A serine at the start of a helix is the signature residue of acyl carrier protein, for it is where the cell attaches the phosphopantetheine arm that carries growing acyl chains. Our target is an acyl carrier protein from Lactobacillaceae, and we begin with a 94-residue minibinder modelled against that helix and its surroundings.

The target's sequence: MTKQEIFDKISKIIEDRFEVSKDKITNDLNFRTDLDADSIDFVEFIMELEDTFGAEISDDDAEKLTTIGQVVDYIYDHQEKTD

The starting binder: GKSLEAQLGQPPSSPYALHLRLYSIARERLRERYADKVKSRELFKEIIIIALRRLQDKFIRKAGGSEDYYSFFTLGEFVEVLYEIIPEVVKALQ

Predicted structure:
């Protein structure tokens, strides 16, 4: 998947789950400050990412993900494999 | 593995670190003990979220409403909540 495709999927999750306007969803959006969501909602978001992208995200890695851009980069780096 | 209290010896830096660590522990426990009974991803996610919410509800009042409620419970208490939830959710969704 390209970074744009990953961003679009994440944006859809954010829009649907947190009822955020599409215009507010940028790479700089911060899950901890810019969403009306608590830390348990964040765990649920991490689980949704795991389902959407077929990945398991460790607690150490998830703790470092605070913006959409960081999530996009994380998924891109862990999903794309070259031989 | 030997002691869940030993794993709590280093307090989490934030509620996010706390709940992510609890998710990681719960994921391993469900994988170890309930893989054959928790067969759907949706059931798995429901159990996790209910357990986290119930744990928070149980201990946040002891902490005076503080998000630092992690000082008021042990990992053993979390695991007990998790195991109590599983049969309830499995039966409710059947």
């Amino acid at each position: 998947m390209t970074k744009q495709e990953i961003f679009d999927k994440i944006s859809k999750i954010i829009e649907d789950r947190f009822e955020v306007s599409k215009d507010k969803i940028t790479n700089d959006l911060n899950f901890r400050t810019d969403l009306d969501a608590d830390s348990i909602d964040f765990v649920e978001f991490i689980m949704e990412l795991e389902d959407t992208f077929g990945a398991e995200i460790s607690d150490d890695d998830a703790e470092k993900l605070t913006t959409i851009g960081q999530v996009v980069d994380y998924i891109y780096d862990h999903q794309e494999k070259t031989d | 593995g030997k002691s869940l209290e030993a794993q709590l010896g280093q307090p989490p830096s934030s509620p996010y670190a706390l709940h992510l660590r609890l998710y990681s522990i719960a994921r391993e426990r469900l994988r170890e003990r309930y893989a054959d009974k928790v067969k759907s991803r949706e059931l798995f996610k429901e159990i996790i979220i209910i357990a986290l919410r119930r744990l928070q509800d149980k201990f946040i009042r002891k902490a005076g409403g503080s998000e630092d409620y992690y000082s008021f419970f042990t990992l053993g208490e979390f695991v007990e909540v998790l195991y109590e939830i599983i049969p309830e959710v499995v039966k409710a969704l059947q």

Every structure here, like every gain, loss or tie, is a computational estimate rather than a measurement.

On the target, the serine is Ser39. Next to it runs a hydrophobic strip of Ile40, Phe42, Val43 and Met47, bordered by acidic residues. The binder meets this surface with its second and third helices. All mutations are in the binder, and each trial is compared with the running best, initially the starting design.

## Trial 1: Position 45

What does Lys45Phe do in the third helix? It is predicted to be neutral. Lysine packs against the target's Met47 and Asp51 and forms salt bridges with Glu48 and Asp51. Phenylalanine rests on Met47 and Glu48 but cannot pair charges, and the binder's Arg41 also loses its bonds to Glu50 and the Met47 backbone. Nonpolar packing may compensate. Lys45 stays.

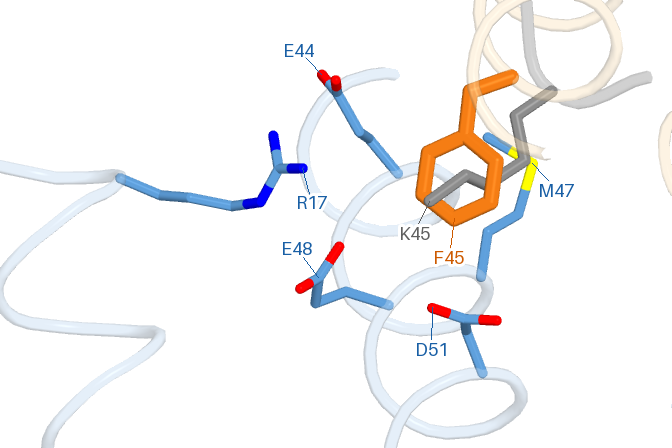
Lys45Phe near the target's Met47, Glu48 and Asp51, with the old side chain gray, the new one orange and target residues blue. In every panel, a dashed line is a polar contact in that particular model; the text goes by what most predictions agree on, which may be fewer bonds.

## Trial 2: Positions 20, 27 and 53

How does the binder fare with Leu20Tyr, Arg27Glu and Arg53Lys together? Predicted binding is about the same. Tyrosine keeps leucine's partners on the target, including Phe42, Val43 and Ala62. Glu27 gives up salt bridges to the target's Glu50 and Glu56, while Lys53 keeps Ile40 but releases Asp38 and Asp41. The contacts do not explain why these losses cost so little. None of the mutations is kept.

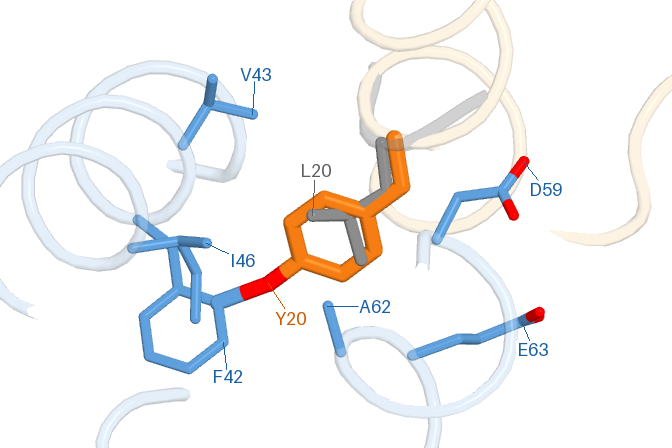
Leu20Tyr among the target's Phe42, Val43, Ala62 and Glu63.

## Trial 3: Positions 20, 41 and 45

What about Leu20Asn, Arg41Phe and Lys45Leu? This design comes out far behind in the prediction. The model cannot place it reliably on the target, so there are no new contacts to read. Asparagine is small and polar for the hydrophobic patch that Leu20 covers, and the other mutations remove both positive charges facing the target's Asp51. Any of these could contribute, and all are dropped.

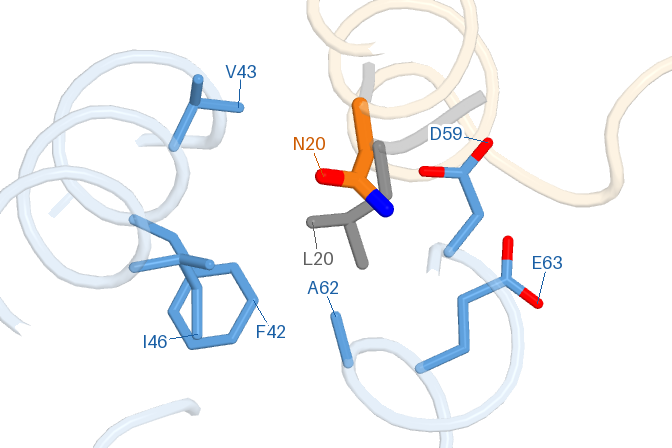
Leu20Asn, with the target's Phe42, Val43 and Ala62.

## Trial 4: Position 16

What follows from Tyr16Asn, near the start of the second helix? Predicted binding is much stronger. Tyrosine lies against the target's Arg32, Asp38, Ser39 and Phe42, whereas asparagine reaches only Arg32. The binder's His19 gains packing on Ser39, but contacts with Glu63 and Val43 thin out. The helix may settle differently, though the contacts offer no clear reason for so large a gain. This becomes the running best.

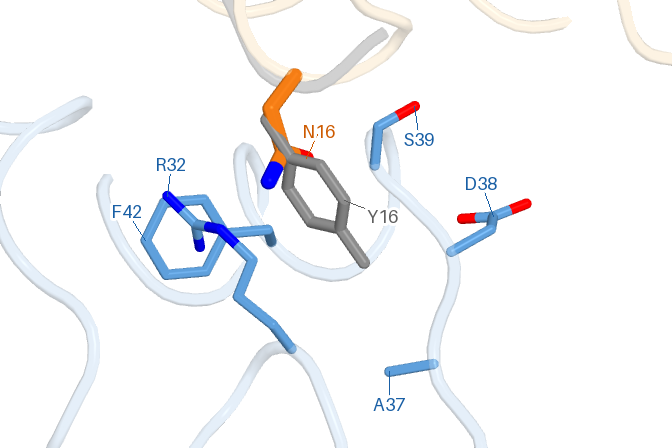
Tyr16Asn beside the target's Arg32, Asp38, Ser39 and Phe42.

## Trial 5: Position 9

Does Gly9Ile, in the first helix, make a difference? The prediction is essentially unchanged. Neither residue makes a lasting contact with the target, so the added hydrophobic bulk presumably has nothing there to pack against. Gly9 remains.

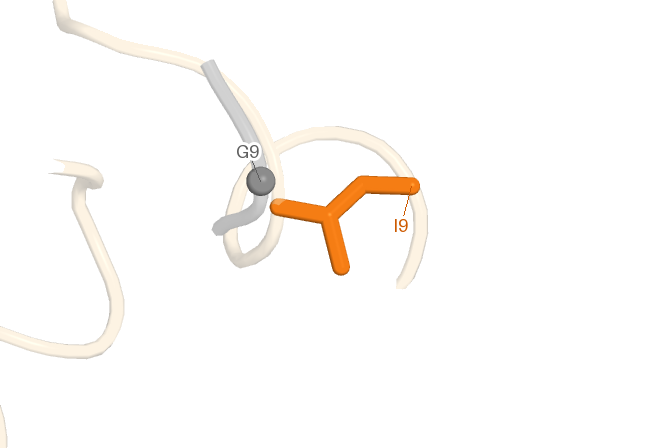
Gly9Ile, with no target residue near enough to be drawn.

## Trial 6: Positions 16, 21 and 38

Where do Asn16Tyr, Arg21Lys and Val38Ile take us? Together they are predicted to be deleterious. Tyrosine regains the target's Ser39 and Phe42, lysine preserves arginine's salt bridge to Asp59, and the binder's loop position 38 stays off the interface. Contacts with Glu63 and Val43 return, while the binder's His19 loses its packing on Ser39. This largely reverses the shifts of trial 4, but no single mutation can be blamed. The running best stands.

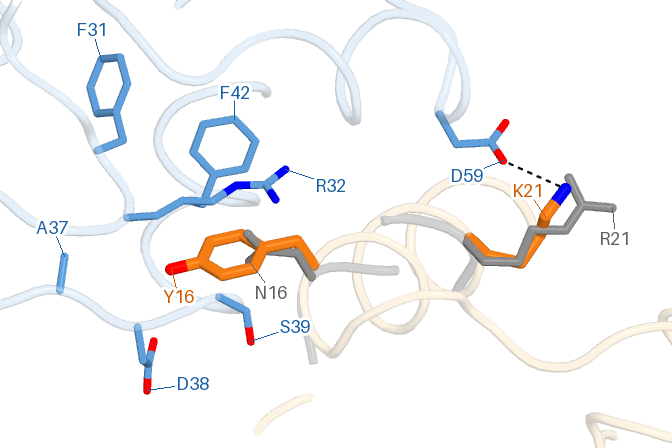
Asn16Tyr and Arg21Lys, with the target's Arg32, Ser39, Phe42 and Asp59.

## Trial 7: Positions 41, 52 and 53

What happens with Arg41Phe, Leu52Trp and Arg53His, all in the third helix? Predicted binding is far weaker. Phe41 touches the target's Met47, but arginine's backbone hydrogen bond there and its salt bridges to Glu50 and Asp51 are gone. Trp52 keeps Ile40 and loses Val43. His53 only grazes Ile40 and pairs with neither Asp38 nor Asp41. Losing charge pairs at both ends of the strip, along with packing between them, is a plausible cause. We keep none of these.

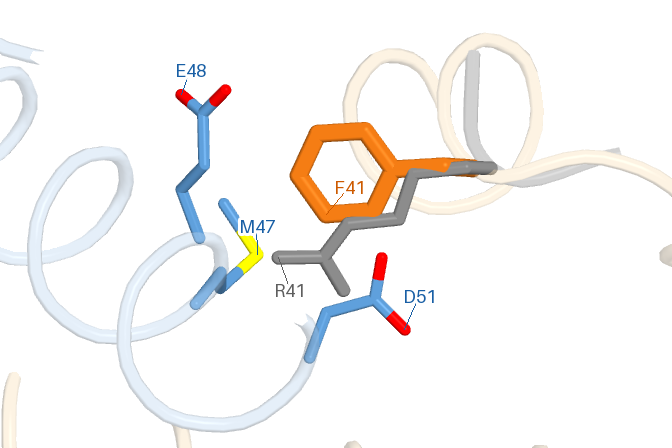
Arg41Phe near the target's Met47, Glu48 and Asp51, with the old binder laid onto the new pose.

## Trial 8: Positions 41, 49 and 56

And if the same helix takes Arg41Gly, Ile49Val and Gln56Trp? The design falls far behind in the prediction. Glycine loses all of arginine's contacts and tends to loosen a helix. Valine, one carbon shorter than isoleucine, retains the target's Glu44 but no longer reaches Ile40 or Met47. Tryptophan sits on Ile40, as glutamine does. Arg41 is a suspect again, although never changed alone. The set is discarded.

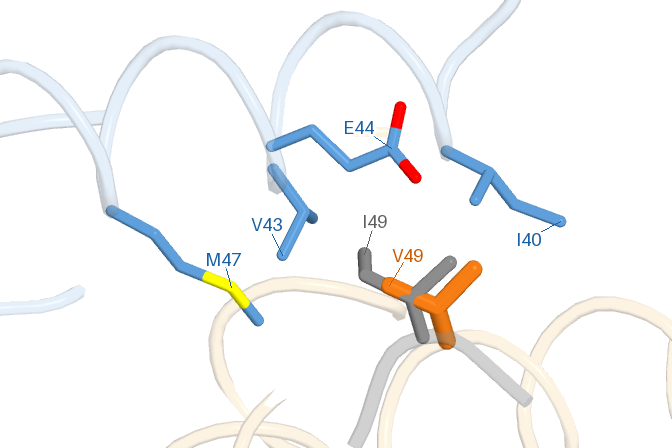
Ile49Val facing the target's Ile40, Glu44 and Met47.

## Trial 9: Positions 1, 16 and 17

How do Gly1Ser, Asn16Tyr and Ala17Pro compare? They come out level in the prediction. The binder's first residue loses a backbone hydrogen bond to the target's Asp60, while tyrosine adds Asp38, Ser39 and Phe42 to its Arg32 contact. Proline, often tolerated in a helix's first turn, packs on Glu63, which alanine hardly reaches. So asparagine at 16 seems dispensable in some settings. The running best is unchanged.

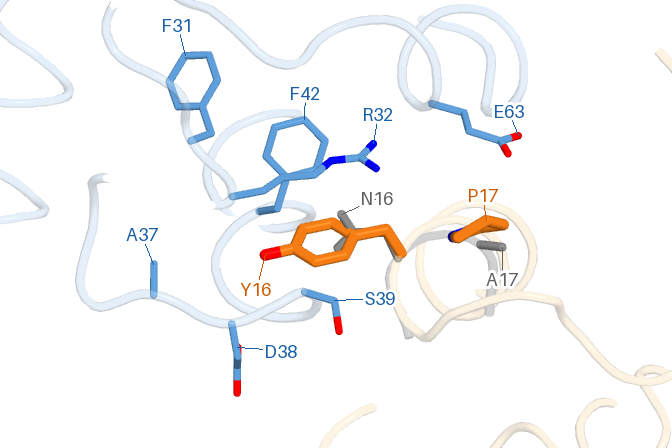
Asn16Tyr and Ala17Pro near the target's Arg32, Ser39, Phe42 and Glu63.

## Trial 10: Position 56

What is the effect of Gln56Glu alone? The mutation is predicted to be neutral. Glutamate has nearly the shape of glutamine and still packs on the target's Ile40, but it brings a negative charge close to Asp38. Water or the binder's nearby Arg53 may soften the repulsion. Gln56 stays in the running best.

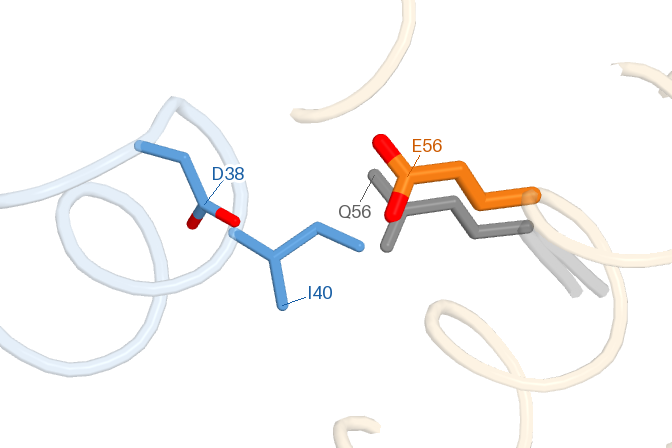
Gln56Glu beside the target's Asp38 and Ile40.

## Trial 11: Positions 16, 21 and 56

What if Asn16Tyr, Arg21Lys and Gln56Glu arrive together? The combination comes out ahead in the prediction, and all three are carried forward. Tyr16 covers the target's Arg32, Ser39 and Phe42. Lys21 keeps the salt bridge to Asp59 and now packs against it too, while the binder's Glu56 lies on Ile40 near Asp38.

Notice that the first two mutations also appear in the setback of trial 6, and the third is neutral alone. The effect seems to depend on the combination, in a way the contacts leave unexplained.

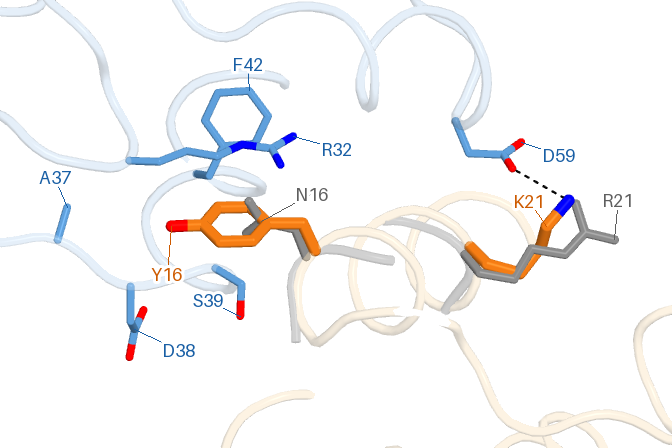
Asn16Tyr and Arg21Lys, with the target's Arg32, Ser39, Phe42 and Asp59.

## Trial 12: Positions 21, 31 and 49

What do Lys21Asn, Arg31Tyr and Ile49Trp bring? Predicted binding is weaker. Asn21 and Tyr31 merely brush the target's Asp59 and Glu56, respectively, where their predecessors form salt bridges. Trp49 keeps Ile40 and Glu44 but exchanges Met47 for Asp41, a less natural partner for a large ring. Lost charge pairing and altered packing may both matter, and the mutations are set aside.

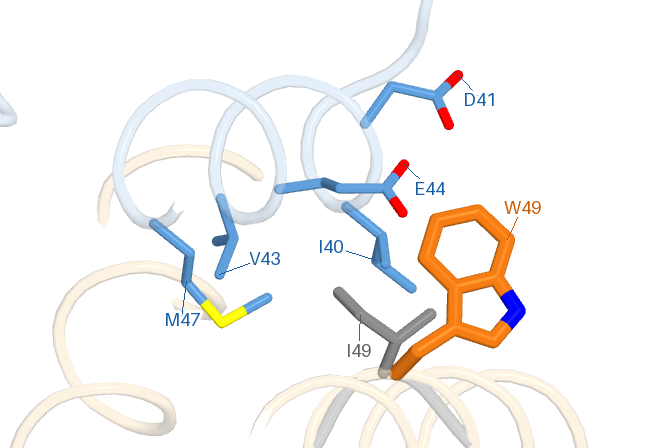
Ile49Trp among the target's Ile40, Asp41, Glu44 and Met47.

## Trial 13: Positions 24, 52 and 53

How does the design respond to Ser24Asp, Leu52Tyr and Arg53Tyr? It comes out behind in the prediction. Asp24 still touches the target's Asp59, but now with a like charge. Tyr52 preserves leucine's contacts with Ile40 and Val43, while Tyr53 keeps Ile40 and forfeits the salt bridges to Asp38 and Asp41. The binder's Ile49 and Glu56 also slip off Ile40, perhaps displaced by the rings. The running best holds.

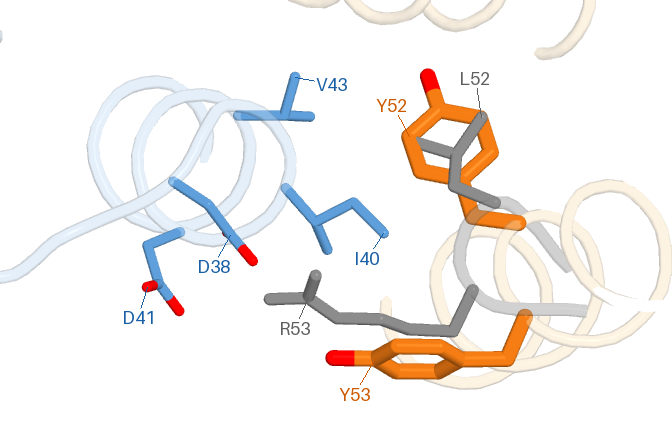
Leu52Tyr and Arg53Tyr near the target's Asp38, Ile40, Asp41 and Val43.

## Trial 14: Position 23

What changes with Tyr23Phe, in the second helix? Predicted binding scarcely moves. Removing the hydroxyl ends the hydrogen bond and packing with the target's Glu50, but the ring still lies on Val43 and Met47. That hydrogen bond appears to add little, perhaps because water can serve the glutamate as well. Tyr23 is retained.

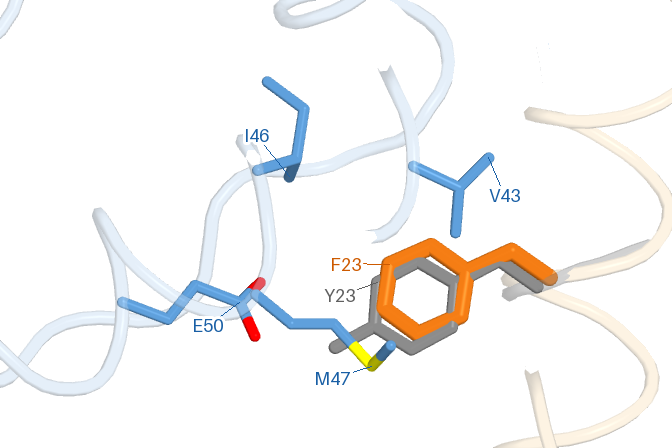
Tyr23Phe against the target's Val43, Met47 and Glu50.

## Trial 15: Positions 13, 21 and 53

What should we expect from Ser13Val, Lys21Leu and Arg53Tyr? The set is predicted to be deleterious. Loop position 13 only skims the target's Glu63 with either residue. Leu21 cannot form lysine's salt bridge to Asp59, and Tyr53 again keeps Ile40 without pairing with Asp38 or Asp41. The binder's Ile48 also leaves Met47. Removing two positive charges from an acidic interface is a likely contributor. Nothing is carried forward.

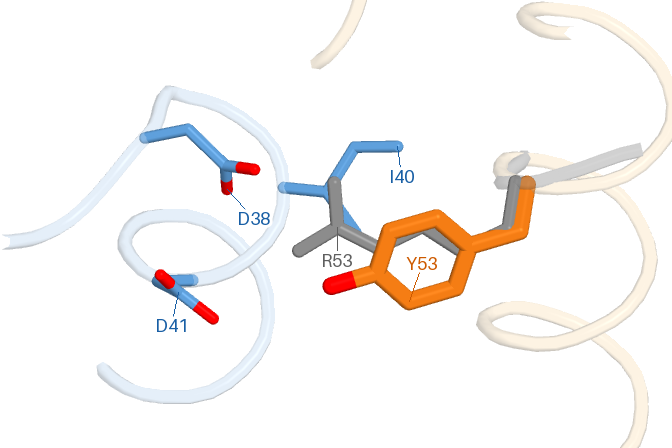
Arg53Tyr beside the target's Asp38, Ile40 and Asp41.

## Trial 16: Positions 15, 31 and 56

Where do Pro15Ile, Arg31His and Glu56Ser leave the binder? The prediction is a tie. Ile15 packs on the target's Ser39, which proline only grazes. His31 loses the salt bridge to the target's Glu56, and the binder's Arg27 loses a hydrogen bond to the Ile57 backbone. Ser56 removes the like charge near Asp38 but hardly reaches Ile40. Gains and losses may cancel, and we stay with the running best.

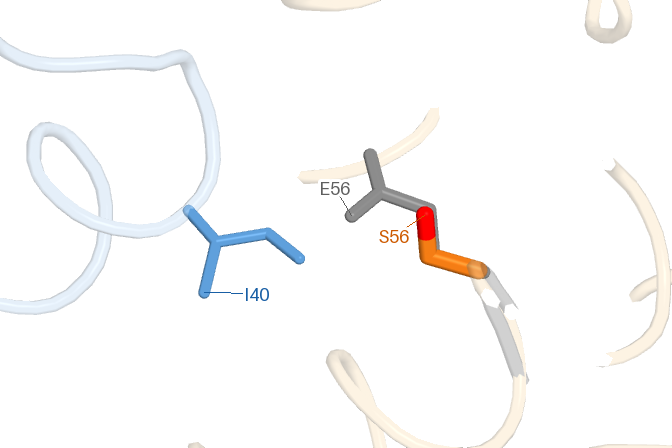
Glu56Ser next to the target's Ile40.

## Trial 17: Position 56

Does the binder's Glu56Asp shift the balance? It is predicted to be neutral. The shorter aspartate still packs on the target's Ile40 and no longer holds its charge close to Asp38. This suggests that the repulsion costs little and that side-chain length is flexible here. The binder keeps glutamate.

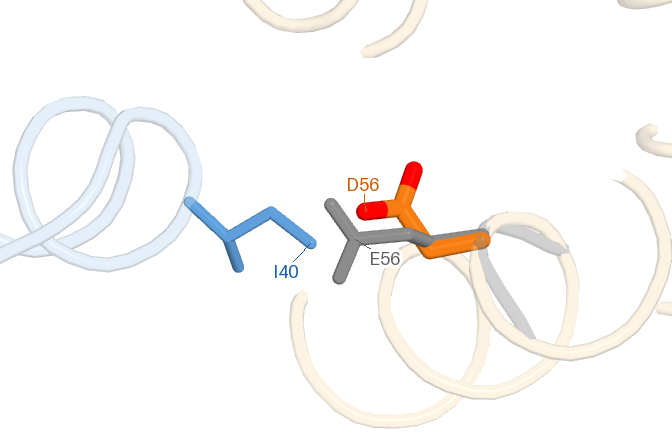
Glu56Asp next to the target's Ile40.

## Trial 18: Position 23

What does Tyr23Ile do? Predicted binding is much weaker. Isoleucine touches the target's Val43 but loses Met47 and Glu50, and the binder's Arg27 lets go of the Ile57 backbone. Since phenylalanine also loses Glu50 without penalty, the likely difference is the ring and its reach to Met47. Being hydrophobic is apparently not enough, and Tyr23 stays.

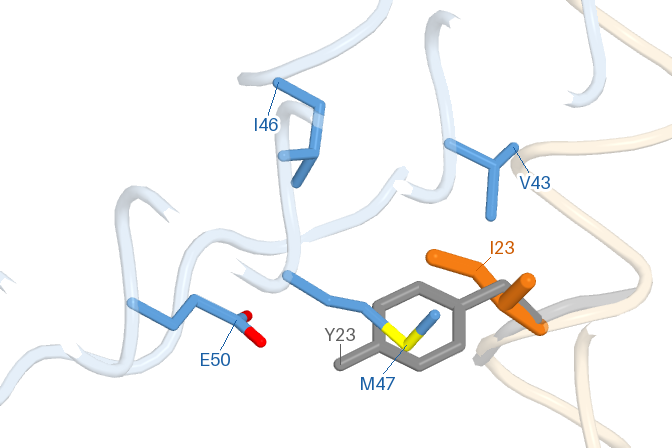
Tyr23Ile facing the target's Val43, Met47 and Glu50.

## What the target wants

The overall best is the design from trial 11: GKSLEAQLGQPPSSPYALHLKLYSIARERLRERYADKVKSRELFKEIIIIALRRLEDKFIRKAGGSEDYYSFFTLGEFVEVLYEIIPEVVKALQ

It comes out far ahead of the start in the prediction, with a confidently modelled interface. Position 16 has returned to tyrosine, so only Arg21Lys and Gln56Glu distinguish it, and their contacts do not account for the size of the gain.

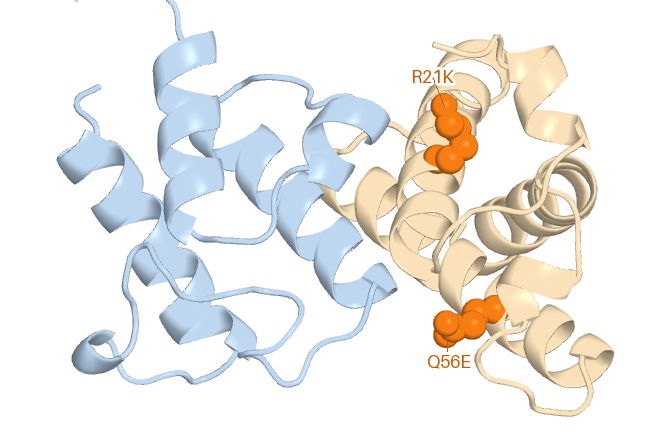
The final complex, with the target pale blue, the binder pale orange and side chains that differ from the start as orange spheres.

The predictions favor a binder that covers the hydrophobic strip. The clearest requirement is an aromatic ring at binder position 23, spanning the target's Val43 and Met47. Leu20, Ile48, Ile49 and Leu52 complete the binder's nonpolar face, while His19 hydrogen-bonds to the target's Ser39. Position 16 can take tyrosine or asparagine, depending on the other mutations, and position 56 tolerates glutamine, glutamate or aspartate.

Around the strip, the predictions favor positive side chains on the binder: Arg41 facing the target's Glu50 and Asp51, arginine or lysine at 53 near Asp38 and Asp41, and lysine or arginine at 21 facing Asp59. That evidence comes from combined mutations, and the salt bridges of the binder's Arg27, Arg31 and Lys45 can each be lost in designs that tie. The changes to avoid are giving up the ring at 23 and, more tentatively, removing the charge at 21, 41 or 53, putting a small polar residue at 20, or resizing the side chains at 49 and 52.